# Shaping a nanobody against the thioesterase THEM4

The target is acyl-coenzyme A thioesterase THEM4 from an unclassified Chloroflexota bacterium.

Target sequence: MRANELGLNFEHWCFACGRSNPIGLHLELVFARNRAEAQFVAERAHQGYDGIVHGGIVTALLDEVMGWAIFQQGIWAVTTRFTLTFRQPLHVGEAVVATGVLTRDRGRALDLRGEVRRAADDELLASADGTYVRMPEAQRVAMIEKYGDPAPALERLAVAMEKGTE

Starting nanobody, numbered sequentially along the chain: QVQLQESGGGLVQPGGSLRLSCAASGRIYDILSASWFRQAPGKEREFVATARVLIESAFYADSVQGRFTVSRDNAKNTVYLQMNSLKPEDTAVYYCAIKQSAGRDSDTRYWGQGTQVTVSS

Predicted structure:
Amino acid sequence: MRANELGLNFEHWCFACGRSNPIGLHLELVFARNRAEAQFVAERAHQGYDGIVHGGIVTALLDEVMGWAIFQQGIWAVTTRFTLTFRQPLHVGEAVVATGVLTRDRGRALDLRGEVRRAADDELLASADGTYVRMPEAQRVAMIEKYGDPAPALERLAVAMEKGTE
Amino acid sequence: QVQLQESGGGLVQPGGSLRLSCAASGRIYDILSASWFRQAPGKEREFVATARVLIESAFYADSVQGRFTVSRDNAKNTVYLQMNSLKPEDTAVYYCAIKQSAGRDSDTRYWGQGTQVTVSS
């Protein structure tokens, strides 16, 4: 299920998924139950050392997919803690897949894990653990007014996905 | 537990084709990716092809790009590798691997037993 099927407004300036940000990553998210993924191929503009993707770009990939892993359930949250482990460099031009997974719902707080893997051989390149906190109701309502309410589209897609597994 | 059964290997002449199958059975939840690896005698196992489910994309090792095609039959929980224009250097044992979601736990990867492909005059 692709994020652009949610009826949300993507014409905004988010660095990771906003279509209007000219220096943004323009990630296209896909998701399943409690999981989100995005493919990414870095360009020279994303590098730190020559040919190697800057750690800040890896951070943005992971924070984005982890947030979308809970957003598909209608949960609007903000990052409060985020720890990365870099295992191998990401190279410019190399296809990677970033994944985010909800590991624990503690009510107000949610624990998530993310990984960046080489798309071809599934080699782990980086991982993250994060804590996200649900927005207060007033803030959640404001976000829905600005970005749209995804609940109807999520219900339709959840039904379609269940039929596909029968 | 998931069990993987490869089939379709055999002896073929250079330039020929084979189609490998990998049937998955057991406790199957959400398959995330299906991959093919191969190991030639005296060499380390190497990546061949991967089909990723959510992003609906396939990836190939440079040595097989354009000659091999990975595909899936969702209804049968079966993954295929179509191998065309086979070369002697494609001779190896081919292993299927499937990664599936384990909910809130770490994802689990499963391996098949392998099927021999021999490309020889």
């Amino acid at each position: 299920m692709r994020a652009n099927e949610l009826g949300l407004n993507f014409e905004h300036w988010c660095f990771a998924c906003g279509r209007s940000n000219p220096i943004g990553l323009h990630l296209e998210l896909v998701f399943a139950r409690n999981r989100a993924e995005a493919q990414f191929v870095a360009e020279r503009a994303h590098q730190g050392y020559d040919g190697i993707v800057h750690g800040g770009i890896v951070t943005a990939l992971l924070d984005e997919v982890m947030g979308w892993a809970i957003f598909q359930q209608g949960i609007w949250a903000v990052t409060t803690r985020f720890t990365l482990t870099f295992r191998q460099p990401l190279h410019v031009g190399e296809a990677v897949v970033a994944t985010g997974v909800l590991t624990r719902d503690r009510g107000r707080a949610l624990d998530l894990r993310g990984e960046v893997r080489r798309a071809a051989d599934d080699e782990l390149l980086a991982s993250a653990d994060g804590t996200y906190v649900r927005m207060p109701e007033a803030q959640r309502v404001a976000m829905i007014e600005k970005y749209g309410d995804p609940a109807p589209a999520l219900e339709r897609l959840a039904v379609a996905m269940e039929k596909g597994t029968e | 537990q998931v069990q993987l059964q490869e089939s379709g290997g055999g002896l073929v002449q250079p330039g020929g084709s084979l189609r490998l199958s990998c049937a998955a059975s057991g406790r199957i939840y959400d398959i995330l990716s299906a991959s093919w690896f191969r190991q030639a005698p005296g060499k380390e196992r190497e990546f061949v092809a991967t089909a990723r489910v959510l992003i609906e994309s396939a990836f190939y090792a440079d040595s097989v790009q354009g000659r091999f095609t990975v595909s899936r039959d969702n209804a049968k929980n079966t993954v295929y590798l179509q191998m065309n224009s086979l070369k002697p250097e494609d001779t190896a044992v081919y292993y299927c691997a499937i990664k599936q979601s384990a909910g809130r736990d770490s994802d689990t990867r499963y391996w098949g037993q392998g099927t021999q492909v021999t490309v020889s005059s």

All structures and outcomes here are computed, so each verdict reflects a predicted interface rather than a measured affinity.

## Across the three binding loops

What happens when S57Y, R104L and S106V go in together? The binder's Ser57, in CDR2, grazes target Gln39, while in CDR3 its Arg104 rests on target Thr103 and its Ser106 hydrogen-bonds to target Arg113. The modelled interaction gets much weaker, with no reliable pose. Valine cannot make the serine's hydrogen bond, which may matter, but the three mutations cannot be judged separately.

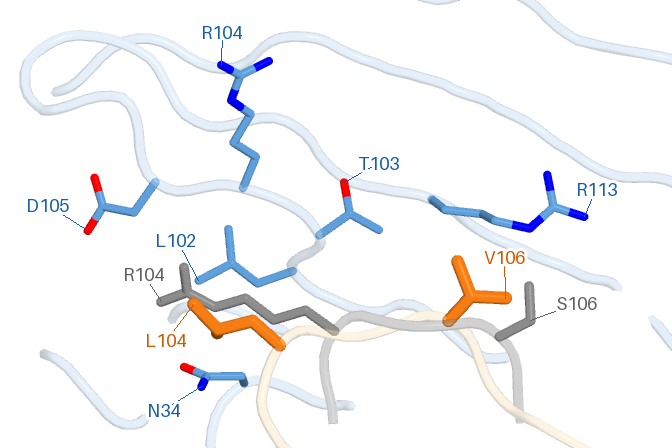
R104L and S106V near target Thr103 and Arg113, with old side chains in gray, new ones in orange and target residues in blue. Dashes in these pictures mark polar contacts in a single prediction; the text counts only contacts that most of the models share.

How does L54F fare in CDR2, where leucine lies against target Val30, Phe31, Ala32, Arg35 and Glu37? Predicted affinity decreases sharply, and the binder has no dependable placement. Both side chains are hydrophobic, so the likely issue is shape: a rigid ring may not fit where a branched chain does.

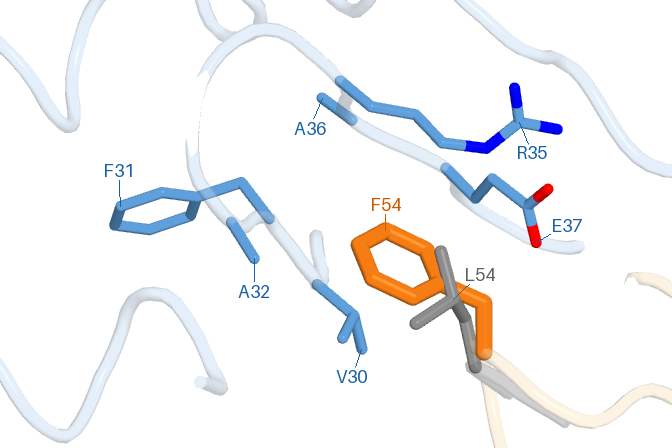
L54F beside target Val30, Phe31, Ala32, Arg35 and Glu37.

What about L32K, in CDR1, where leucine leans on target Arg35? This mutation is predicted to impair binding severely, leaving the docking uncertain. Leucine can cover an arginine's hydrocarbon stem, whereas lysine brings a second positive charge that is probably repelled.

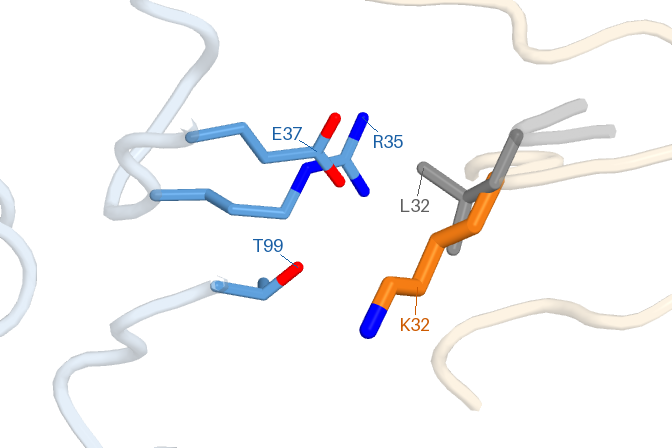
L32K near target Arg35 and Glu37.

What does I55Y do to a CDR2 residue that sits against target Gln39 and Val97? The variant is far inferior by the score. Tyr55 hydrogen-bonds to the backbone of target Glu28 and Gln39, bonds through its own backbone to target Arg2, and touches target Val30, Ala38 and Gln39. Binder Ser57 also gains a bond to Gln39. Yet the Val97 contact is gone, and the extra bonds may not make up for a poorer fit of the ring.

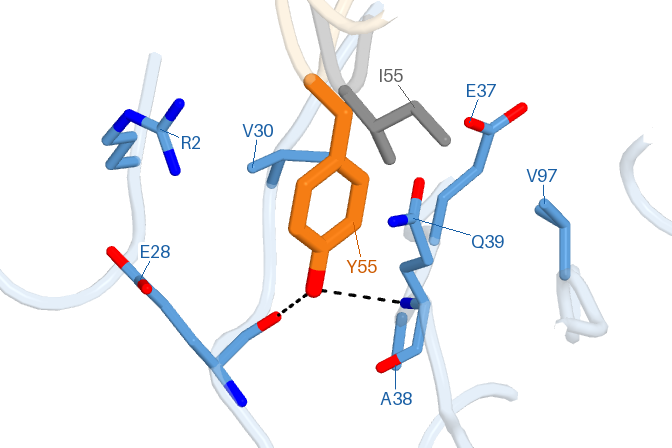
I55Y among target Arg2, Glu28, Val30, Gln39 and Val97.

Next, what comes of S57N, D107E and R109L? Binder Ser57 only brushes target Gln39, while Asp107 and Arg109 in CDR3 form salt bridges with target Arg35 and Asp122, respectively. The combination is predicted to diminish binding. Asn57 bonds to Gln39 and Glu107 keeps its bridge, though close to the like charge of target Glu115. Leu109 makes no lasting contact, and binder Thr50 and Arg52 lose their bonds to the target backbone. These losses plausibly outweigh the gain, and the starting sequence remains the working design.

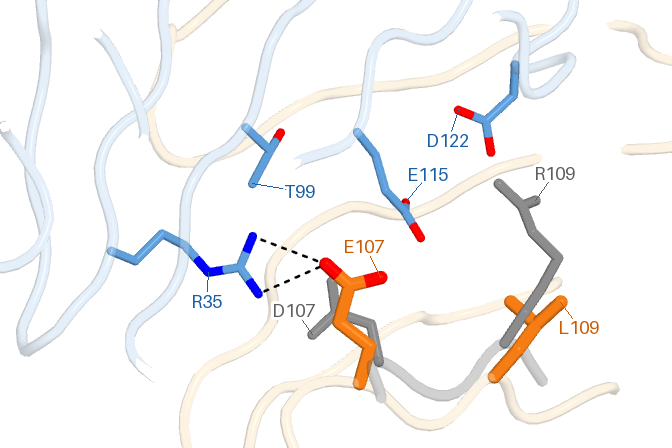
D107E and R109L with target Arg35, Glu115 and Asp122.

## Around the target's 119–122 loop

What follows from R52H? This CDR2 arginine touches target Val97 and Ala119, bonds to the Ala119 backbone and forms a salt bridge with target Asp122. Predicted affinity increases, and the variant becomes the working design. His52 gives up the bridge but keeps the other contacts. Binder Ser33 now bonds to Asp122, and binder Ile55 gains a backbone bond to target Arg2 and contact with target Glu37. The compact histidine may let its neighbours settle closer.

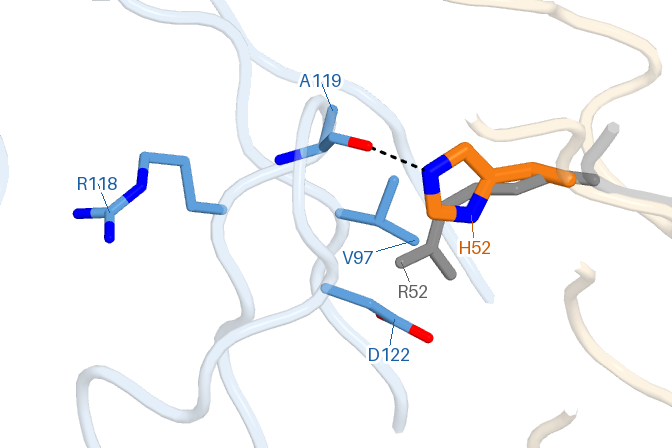
R52H beside target Val97, Ala119 and Asp122.

With His52 in place, how do L32I, S33H and T50I play out? Binder Leu32 rests on target Arg35, Ser33 bonds to target Asp122, and Thr50 in CDR2 bonds to the backbone of target Ala120. The modelled interaction weakens greatly. Ile32 hardly reaches Arg35, His33 still bonds to Asp122, and Ile50 touches Ala120 without a hydroxyl to bond with. The binder's framework residues Phe37 and Phe47 both leave target Asp121. The hold on this loop seems to loosen, though no single mutation can be blamed.

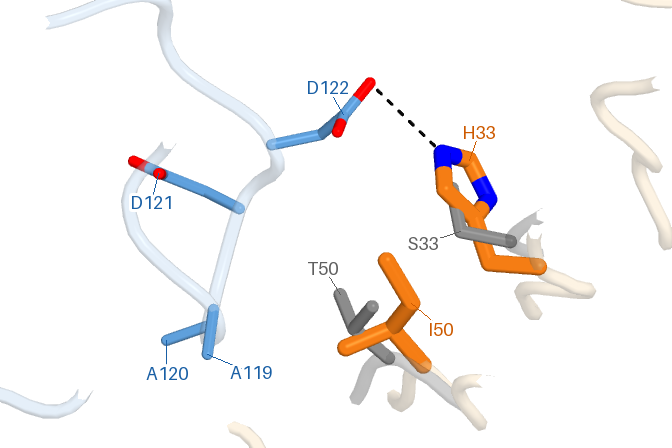
T50I and S33H along target Ala119 to Asp122.

What does H52Y make of the position that touches target Val97 and Ala119 and bonds to the latter's backbone? It is predicted to impair binding. Tyr52 keeps Val97 and bonds to target Asp122, but loses Ala119, while binder Ser33 loses its own Asp122 bond. Arginine and tyrosine both reach Asp122 and both trail histidine, suggesting that a compact fit at Ala119 is worth more here.

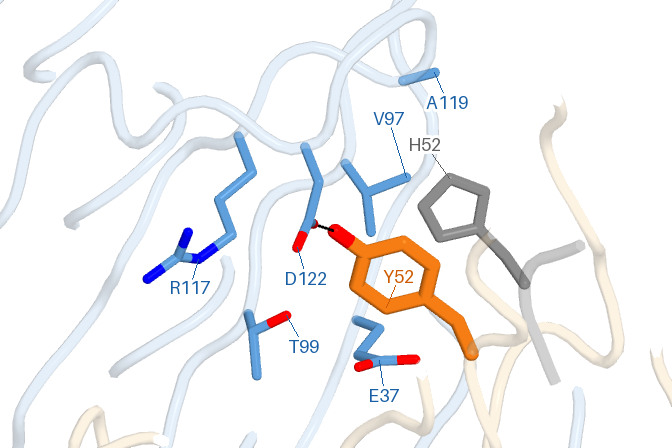
H52Y with target Val97, Ala119 and Asp122.

And L32Y, replacing the leucine that lies on target Arg35? This variant is inferior by the score. Tyr32 trades Arg35 for target Glu37, Val97, Arg117 and Asp122, while binder Phe37 slips off target Asp121 and binder Ile55 loses its bond to target Arg2. The larger ring may nudge the binder out of position despite touching more residues.

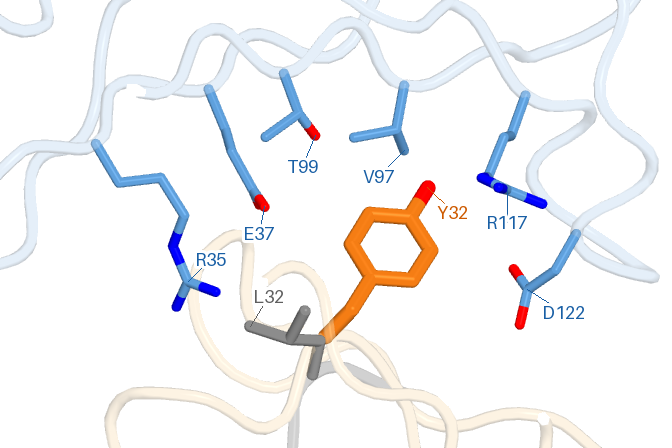
L32Y among target Arg35, Glu37, Val97, Arg117 and Asp122.

## The CDR2 tip and the CDR3 side

Does E56W matter, given that this CDR2 glutamate scarcely touches target Arg2? Predicted affinity falls steeply, and no trustworthy pose emerges. So faint a contact does not explain the result, although the negative charge may help near Arg2, or tryptophan may disturb the loop.

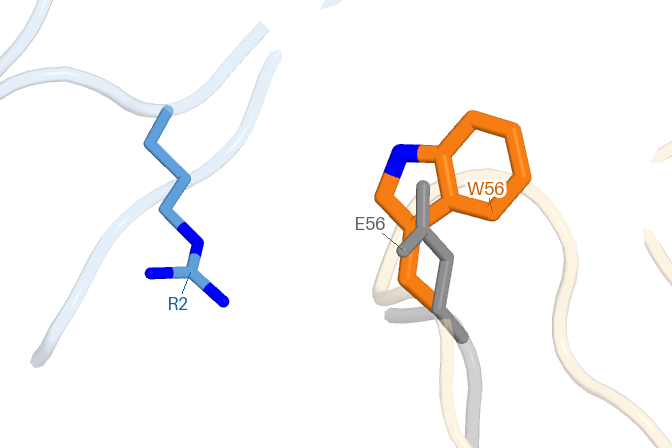
E56W next to target Arg2.

How does CDR3 respond to K99P, G103R and R109S? Binder Lys99 lies against target Arg117 and forms a salt bridge with target Asp122, Gly103 grazes target Val101, and Arg109 touches Asp122 and bonds to the backbone of target Asp121. The set is predicted to diminish binding drastically, with no convincing docking. Two positive charges leave an acidic patch, and adding proline while removing glycine could reshape CDR3. Any of these might contribute.

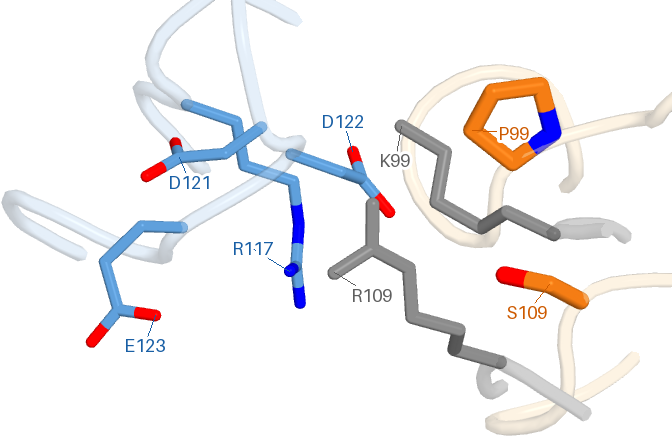
R109S and K99P near target Arg117, Asp121 and Asp122.

What does S33N do to the CDR1 serine that hydrogen-bonds to target Asp122? The modelled interaction is essentially unchanged, and the working design keeps serine. Asn33 makes the same bond, although binder Lys99 loses contact with target Arg117 and binder Ser106 loses a bond to target Glu115. The position appears to tolerate some variation.

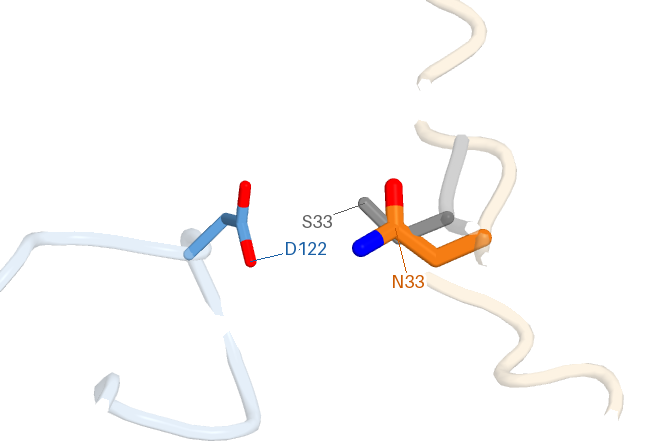
S33N facing target Asp122.

What of D107E alone, where the binder's aspartate pairs with target Arg35 close to target Glu115? Predicted affinity decreases. Glu107 keeps both the salt bridge and the like-charged neighbour, but binder Ser33, Phe37 and Ile55 lose contacts with target Asp122, Asp121 and Glu37, respectively. Accommodating the longer side chain probably shifts the rest of the binder.

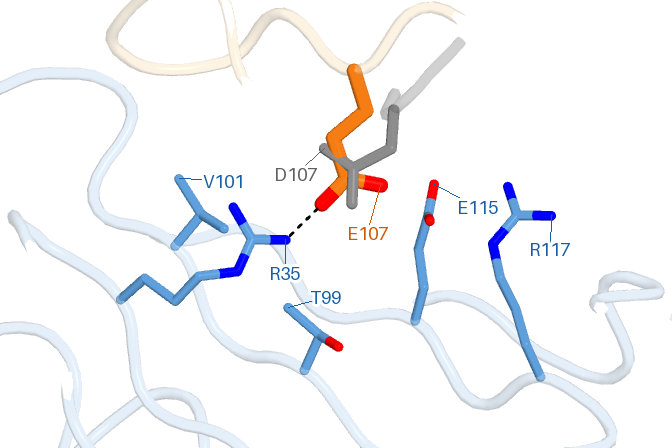
D107E with target Arg35 and Glu115.

Where do I55V, R104W and R109Q lead? Binder Ile55 touches target Val30, Glu37, Ala38 and Gln39 and bonds through its backbone to target Arg2. Binder Arg104 rests on target Thr103, and Arg109 holds target Asp121 and Asp122. The modelled interaction gets weaker. Val55 keeps only Ala38 and Gln39, and Gln109 barely reaches Asp122. Trp104 spreads over target residues 102 to 104 and binder Glu56 pairs with Arg2, but these gains apparently fail to offset the losses.

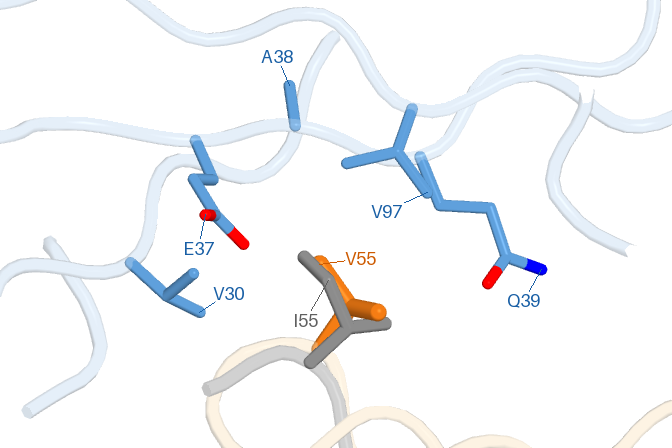
I55V near target Val30, Glu37, Ala38 and Gln39.

What does R104H do by itself to the binder arginine lying on target Thr103? It proves far inferior by the score. His104 only skims Thr103, and binder Ser33, Phe37 and Thr50 lose their contacts with the target's 119–122 loop, although binder Leu54 and Phe59 pick up target Ala36 and Val97. Arginine's reach or charge may steady the whole pose.

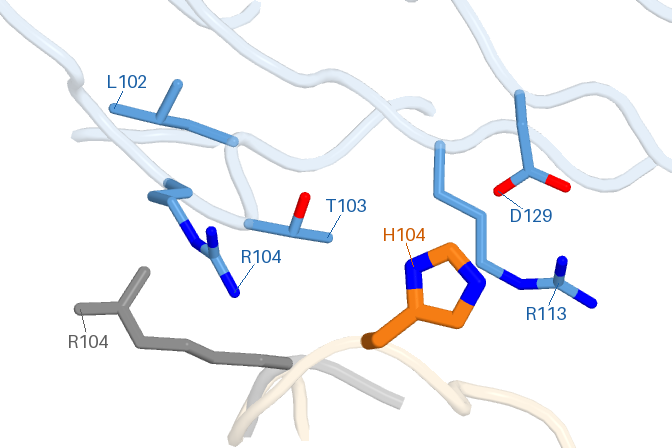
Binder R104H beside target Leu102, Thr103 and Arg104.

## The target's Val30 patch and its surroundings

How do S33A, I55L and K99R work together? Binder Ser33 bonds to target Asp122, Ile55 covers target Val30 and residues 37 to 39, and Lys99 pairs with Asp122 beside target Arg117. The trio is predicted to boost binding and becomes the working design. Leu55 keeps the backbone bond to target Arg2 and exchanges Glu37 for target Val97. Arg99 retains the salt bridge despite the nearby positive charges of target Arg35 and Arg117. Ala33 gives up its hydrogen bond, as does binder Ser57 with target Gln39. Better hydrophobic packing may offset those losses, but the credit belongs to the three mutations jointly.

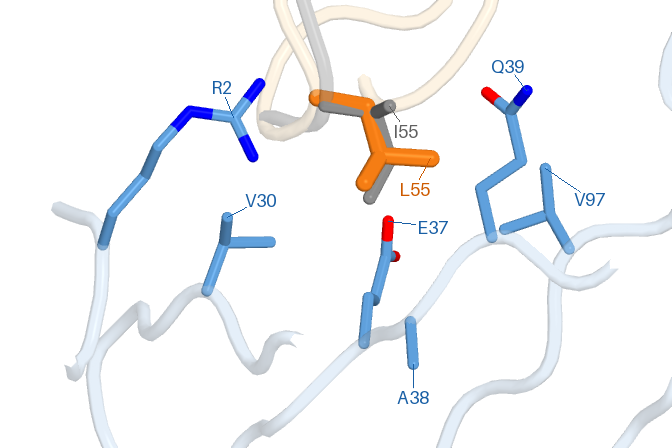
I55L among target Arg2, Val30, Ala38, Gln39 and Val97.

What happens with T50Q, L54G and S57E in CDR2? Binder Thr50 bonds to the backbone of target Ala120, Leu54 lies on target Val30, Ala32 and Glu37, and Ser57 brushes target Gln39. Predicted affinity drops heavily, and the pose is unresolved. Glycine removes the leucine's packing entirely, a plausible cause, though the other two mutations may share responsibility.

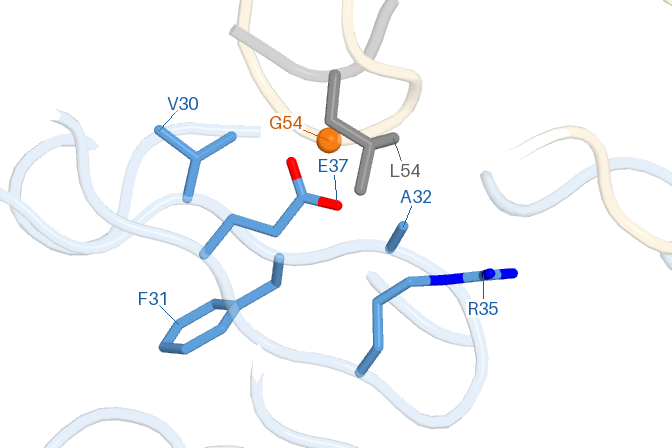
L54G near target Val30, Ala32 and Glu37.

## What this target favors

The best design overall carries S33A, R52H, I55L and K99R. It is far superior to the start by the score, and its interface is predicted with confidence.

Final sequence: QVQLQESGGGLVQPGGSLRLSCAASGRIYDILAASWFRQAPGKEREFVATAHVLLESAFYADSVQGRFTVSRDNAKNTVYLQMNSLKPEDTAVYYCAIRQSAGRDSDTRYWGQGTQVTVSS

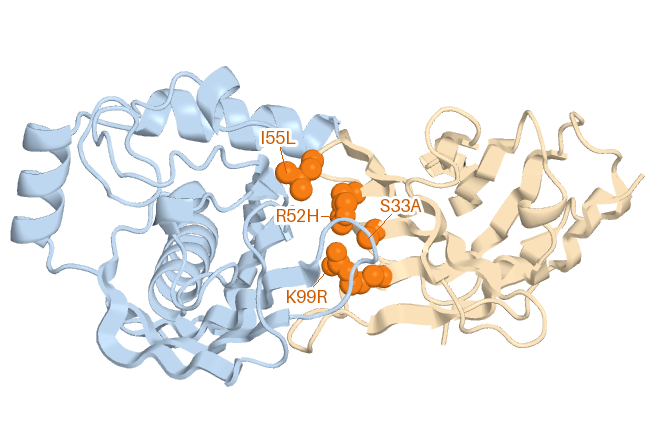
The final complex, with the target in pale blue, the binder in pale orange and side chains that differ from the start as orange spheres.

On the target's strands, the predictions favor medium-sized aliphatic side chains: binder Leu54 against target Val30 and Ala32, Leu55 against Val30 and Val97, and Leu32 against Arg35. They disfavor aromatic replacements tried at these positions, and lysine at 32.

At the target's 119–122 loop, they favor a compact His52, which bonds to the target backbone, over arginine or tyrosine. Binder Thr50 supplies another backbone bond, Phe37, Phe47 and Phe59 provide packing, and Arg99 and Arg109 meet the acidic residues, though these positions were not tested singly. Binder position 33 can do without its hydrogen bond.

Elsewhere, the predictions favor the short Asp107 opposite target Arg35, arginine over histidine at binder position 104, and glutamate over tryptophan at 56. Throughout, they argue against adding bulk or contacts at the expense of the existing fit.